# Designing a minibinder against YbeY

The target is the endoribonuclease YbeY from Pseudomonadota.

Target sequence: MATLEVVVQYALPRRGLPSAATLHRAARAAWRGTGRADVALRVVDADEGLELNRGFRGRDYATNVLSFPAPDLPPMAAGEPRYLGDIVLCAPVLAREAAEQGKSLRAHYSHMVVHGLLHLQGMDHQESGEAEAMEAVERSILAGLGYPDPYQTGSPARDPSAPATGTVPNA

Starting binder: LEVDPNVKDPKAGKAALKMLQDSPVFKKHLFRRLGFDDATLKLLKMEPVGEDKQRITLRVTDPKGNSKTVTFDRSAKQ

The predicted pose of the binder on its target:
Amino acid sequence: MATLEVVVQYALPRRGLPSAATLHRAARAAWRGTGRADVALRVVDADEGLELNRGFRGRDYATNVLSFPAPDLPPMAAGEPRYLGDIVLCAPVLAREAAEQGKSLRAHYSHMVVHGLLHLQGMDHQESGEAEAMEAVERSILAGLGYPDPYQTGSPARDPSAPATGTVPNA
Amino acid sequence: LEVDPNVKDPKAGKAALKMLQDSPVFKKHLFRRLGFDDATLKLLKMEPVGEDKQRITLRVTDPKGNSKTVTFDRSAKQ
């Protein structure tokens, strides 16, 4: 039976943030594999988001979402779930983007979780054809969850090297 | 690769290590694959070793001083 286990951590006060159940639902909807798998989701403040983006990507700004693929670890024991990796969500960046794009916070976080999950499963959006294919999958998953098309409002998730619309000046 | 001369990065390295140390999913998979018992998870020490811009090497040490290392790619995607 295909099962995704999701661990959600809030590294900041969670008042006003989407519930762990909301994030769980988005991640499970984006699981396209067979068998058992594990993923970690971490919601962080701007300081941690900046430090992670600087430390792992060399960029001096906090970004909306970071996906950390599971490292190449020694072989799994039989029956152990596949470790997909970790997804980091930067709460202040996502709040600003949702407000600027007229999206509910729940919809915007769910989009970023789906996006991160697809990355961890090997999808990419660096080429235009790849971006269109990934966006089509994202739209389909989000529609199944009851969310509107995230790309009708010009979502910035397609270009990880560029700041999101309405970039925060300083974190 | 090249570091922006206006950016100092000691906290970024610490934040990356802290994120891995705080990830129960990462630790569960790492420790099981290294052969450590789940009961010792809180007692294990993780520290970075070596200097490689593309790879991270971690040493995991138990309370008796037994240690194992793992090396993996340094990467993140947006």

All structures and binding effects described here are computed predictions, not laboratory measurements.

## The binder's helical face

What happens when histidine 29 changes to arginine? In the binder's second helix, His29 hydrogen-bonds to the target's Asp38 and rests against Pro81 and Tyr83.

The design is a poorer predicted binder, so the starting sequence remains the reference, the best design so far. Arginine forms a salt bridge with Asp38, but the binder's Lys28 loses its own, suggesting that one charge pair merely replaces another.

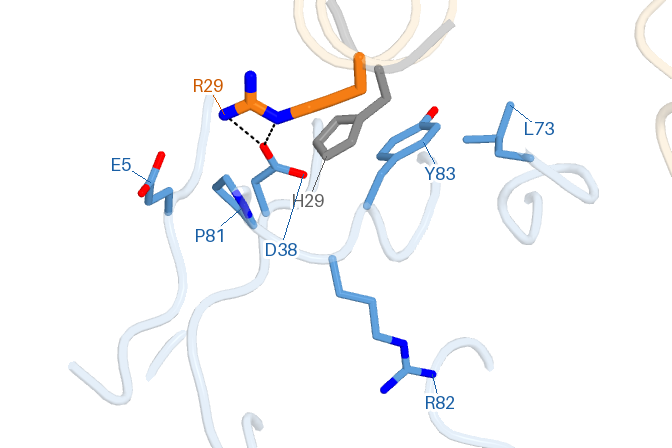
Histidine 29 to arginine near Asp38 and Tyr83, with the old side chain gray, the new one orange and target residues blue throughout the close-ups. In every panel, a dashed line is a polar contact in that particular model; the text goes by what most predictions agree on, which may be fewer bonds.

How does valine 25 to leucine fare? This residue, on the same helix, sits against the target's Val7, Asp38, Ala40 and Tyr83.

The change is predicted to stabilize the complex, and the design becomes the reference. Leucine keeps those neighbors and also reaches Val39, probably filling this largely nonpolar patch more fully.

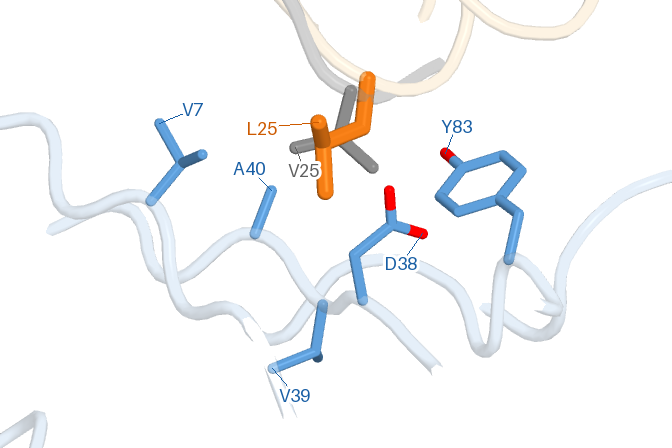
Valine 25 to leucine beside Val7, Val39, Ala40 and Tyr83.

What about leucine 30 to asparagine? Also in the second helix, Leu30 only grazes the target's Leu73.

A poorer predicted binder results, and the change is dropped. Asparagine makes closer contact with Leu73, but a polar amide may be ill suited to that greasy neighbor.

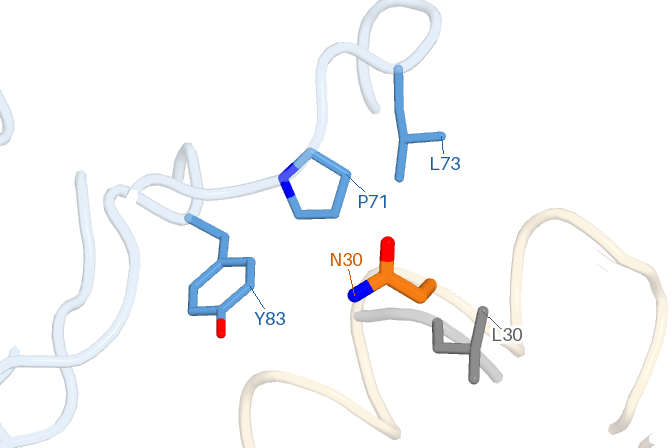
Leucine 30 to asparagine near Pro71, Leu73 and Tyr83.

What follows from changing histidine 29 to leucine? In the reference, histidine hydrogen-bonds to the target's Asp38 and lies against Pro81 and Tyr83.

This design is a far poorer predicted binder and is discarded. No reliable binding arrangement emerges, so its contacts cannot be read. Leucine cannot hydrogen-bond to Asp38, which may be part of the problem.

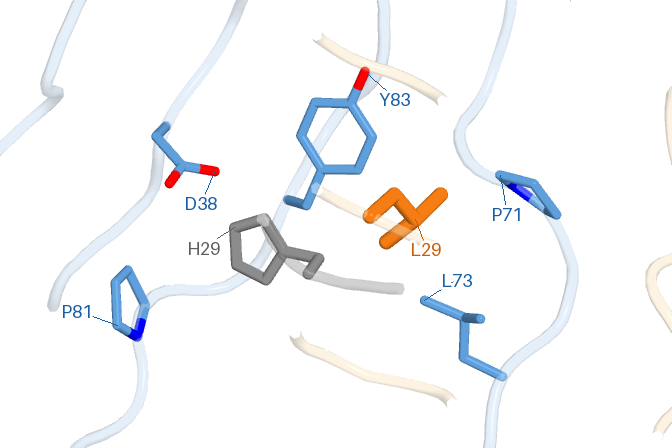
Histidine 29 to leucine, shown with Asp38, Pro81 and Tyr83.

In the first helix, what does alanine 16 to arginine do? The small alanine touches the target's Phe56.

It is predicted to destabilize the complex, leaving the reference as it was. Arginine reaches Phe68 as well as Phe56, but gains no salt bridge. A long, charged side chain may be awkward to accommodate in this aromatic patch.

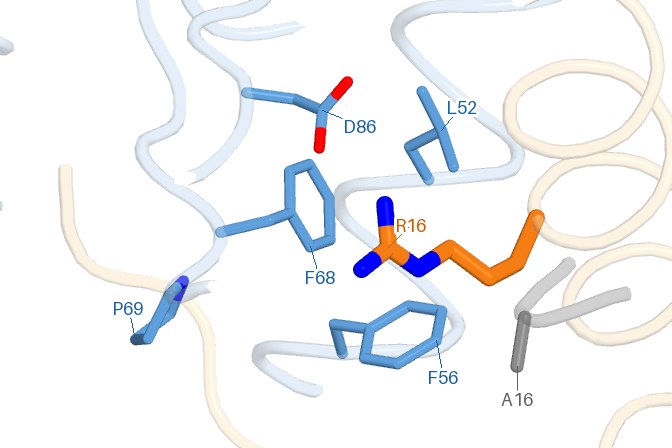
Alanine 16 to arginine near Leu52, Phe56 and Phe68.

Back in the second helix, how does leucine 25 to tyrosine compare? Leucine contacts the target's Val7, Asp38, Val39, Ala40 and Tyr83.

Tyrosine makes a poorer predicted binder, so leucine stays. The ring extends to Glu5, while the binder's His29 eases away from Asp38 and its Arg32 from Glu80. Taken with valine, this suggests that a medium-sized side chain fits best.

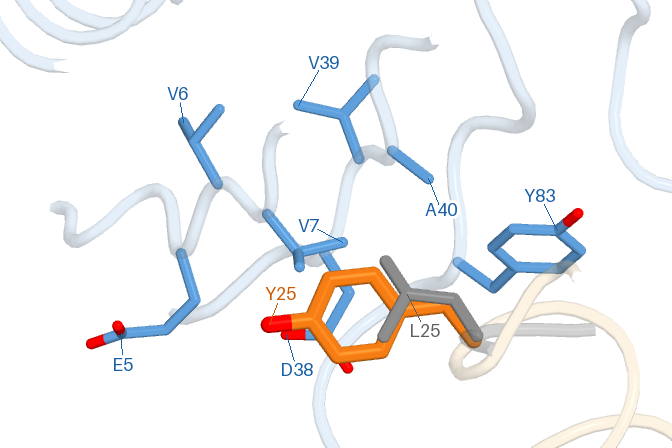
Leucine 25 to tyrosine among Glu5, Val7, Val39 and Tyr83.

What is the effect of phenylalanine 26 to valine? The neighboring Phe26 lies against the target's Pro71 and Tyr83.

The predicted stability of the complex is essentially unchanged, and the reference keeps phenylalanine. Valine touches the same residues, so a smaller nonpolar group appears sufficient.

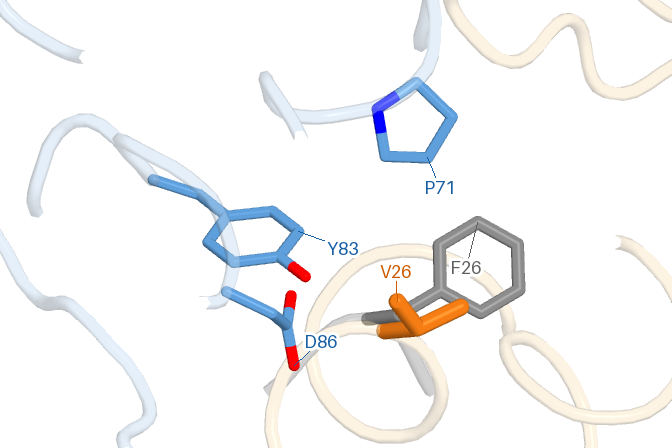
Phenylalanine 26 to valine beside Pro71 and Tyr83.

How does histidine 29 to arginine fare with leucine now at position 25? Histidine still hydrogen-bonds to the target's Asp38 and touches Pro81 and Tyr83.

This time the design is a far better predicted binder and becomes the reference. Arginine forms salt bridges with both Asp38 and Glu80, hydrogen-bonds to the backbone of Pro81 and lies against Tyr83. The binder also shifts, bringing its Lys11 and Ala12 to the target's Glu51.

Only position 25 distinguishes this design from the earlier Arg29 design. Leucine may seat the helix so that arginine can reach both acids, which would explain why the same change fares differently in the two backgrounds.

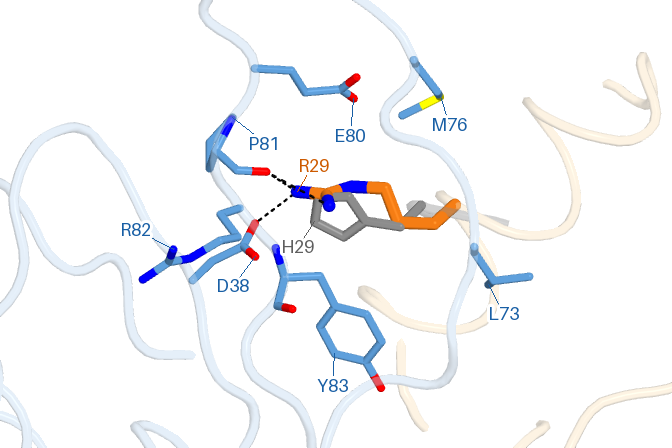
Histidine 29 to arginine with Asp38, Glu80, Pro81 and Tyr83.

## The target's loops and their surroundings

What comes of changing arginine 33 to glutamine? Farther along the binder's second helix, Arg33 leans on Pro74 in a target loop.

The change is predicted to destabilize the complex greatly and is not kept. Glutamine adds contact with Leu73 and a hydrogen bond to the backbone of Pro74, but the binder shifts and its Lys11 and Ala12 lose their hold on Glu51. The local gain may come at the expense of the overall fit.

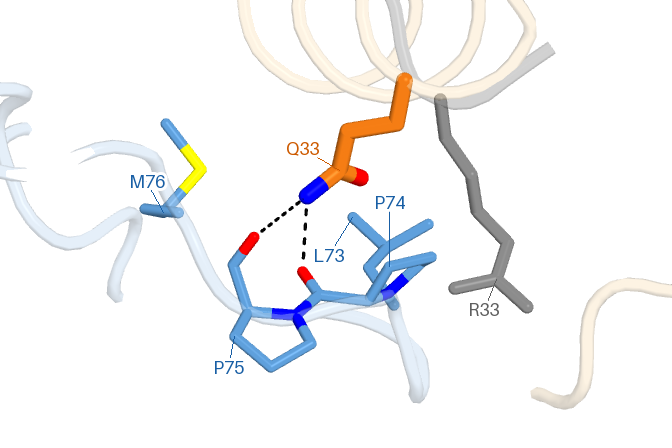
Arginine 33 to glutamine beside Leu73, Pro74 and Met76.

How does the complex respond to aspartate 52 to asparagine? This binder loop residue touches the target's Arg57 and forms a salt bridge with it.

The design is a better predicted binder and takes over as the reference. Asparagine, similar in shape but neutral, stays against Arg57 without the salt bridge. No gained contact explains the improvement, though an exposed charge pair can be worth little once the cost of displacing water is paid.

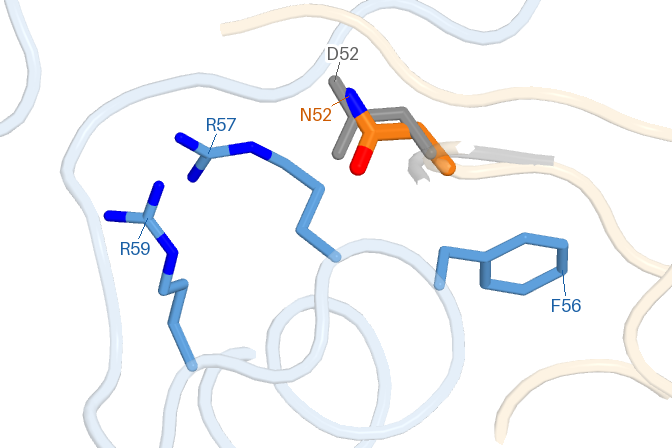
Aspartate 52 to asparagine near Phe56, Arg57 and Arg59.

What if arginine 33 becomes serine? In the current reference, the arginine still rests on the target's Pro74.

Serine gives about as good a predicted binder, and arginine is retained. The Pro74 contact survives, while the binder's Arg29 gives up Glu80 and touches Met76. Neither length nor positive charge seems essential at position 33, so loss of charge alone is unlikely to explain the glutamine result. The bridge from Arg29 to Glu80 also appears dispensable in this design.

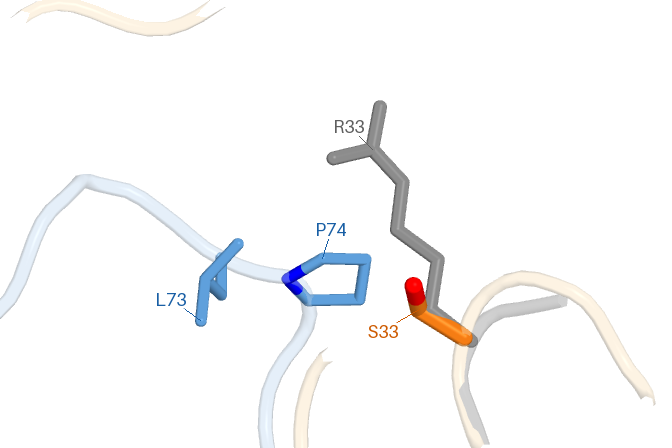
Arginine 33 to serine next to Leu73 and Pro74.

What does lysine 28 to asparagine bring? This second-helix lysine now only brushes the target's Glu80.

The change is predicted neither to stabilize nor to destabilize the complex appreciably, and the reference stands. Asparagine has no consistent target partner. With the binder's Arg29 and Arg32 serving the nearby acids, the lysine probably contributes little.

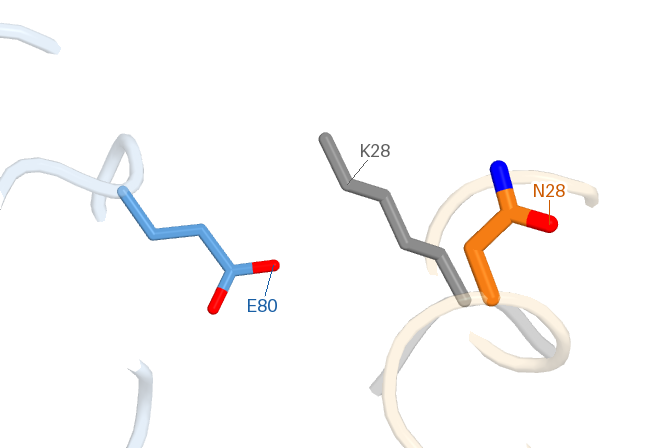
Lysine 28 to asparagine near Glu80.

## Around the target's Phe56, Arg57 and Phe68

How does methionine 19 to phenylalanine turn out? From the binder's first helix, Met19 nestles against the target's Leu52 and Phe68.

The design is a comparable predicted binder, so methionine stays. Phenylalanine keeps those contacts and extends to Asp86 and Val88. The site seems to accept either large nonpolar residue without rewarding the extra reach.

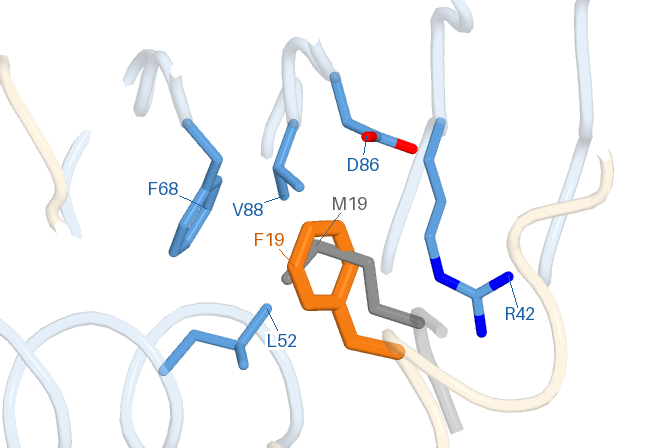
Methionine 19 to phenylalanine among Leu52, Phe68, Asp86 and Val88.

What happens with methionine 46 to arginine? In the binder's first strand, Met46 covers the target's Gly55 and Phe56.

Predicted binding holds roughly steady, and the change is not carried forward. Arginine trades that packing for a hydrogen bond to the backbone of Gly55, apparently an even exchange.

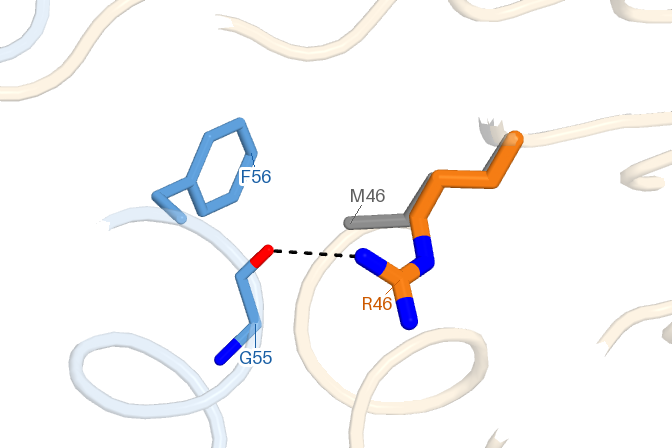
Methionine 46 to arginine beside Gly55 and Phe56.

What is the result of asparagine 52 to threonine? The binder's loop asparagine sits against the target's Arg57.

The design is a far poorer predicted binder, so asparagine remains. Threonine makes no lasting target contact. Elsewhere, the binder's Asp9 loses its salt bridge to Arg54, and its Phe26 leaves Leu73. Both aspartate and asparagine reach Arg57, so threonine's branching close to the backbone may not suit this loop.

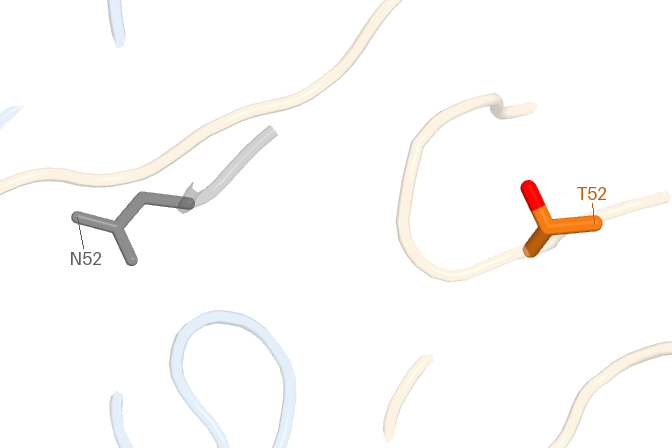
Asparagine 52 to threonine, with the old binder overlaid on the new pose and no target residue near enough to draw.

## What YbeY asks of a binder

The best design carries valine 25 to leucine, histidine 29 to arginine and aspartate 52 to asparagine. It is a far better predicted binder than the starting sequence, with a confidently modelled interface.

Final binder: LEVDPNVKDPKAGKAALKMLQDSPLFKKRLFRRLGFDDATLKLLKMEPVGENKQRITLRVTDPKGNSKTVTFDRSAKQ

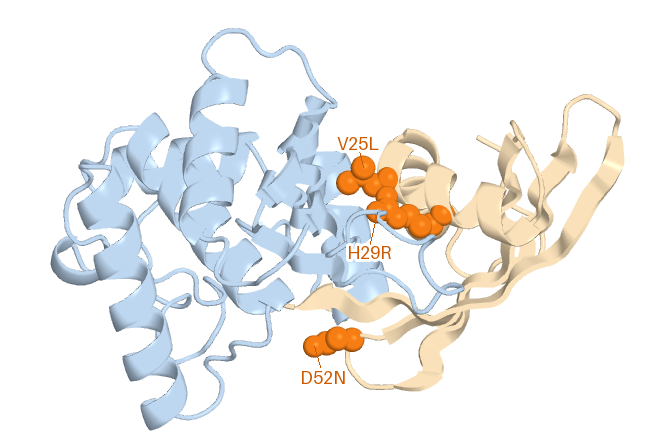
The final complex, with the target pale blue, the binder pale orange and side chains that differ from the start as orange spheres.

The predictions favor a medium-sized nonpolar residue at binder position 25, against the target's Val7, Val39, Ala40 and Tyr83. Alongside that leucine, they favor arginine at 29, facing Asp38, Glu80 and the Pro81 backbone. At 52 they prefer neutral asparagine against Arg57.

Nonpolar binder residues cover the target's hydrophobic patches: a small one at 16 on Phe56, methionine or phenylalanine at 19 on Leu52 and Phe68, and phenylalanine or valine at 26 on Pro71 and Tyr83. The binder's Asp22 pairs with Arg42, its Arg74 with Asp86, and its Lys77 and Gln78 form backbone hydrogen bonds, though these positions are untested. Asparagine at 28, serine at 33 and arginine at 46 are tolerated.

The predictions argue against arginine at 16, tyrosine at 25, asparagine at 30 and, most strongly, leucine at 29, glutamine at 33 and threonine at 52. Added contacts alone do not make a better predicted binder, and a change can need the right neighbor before it helps.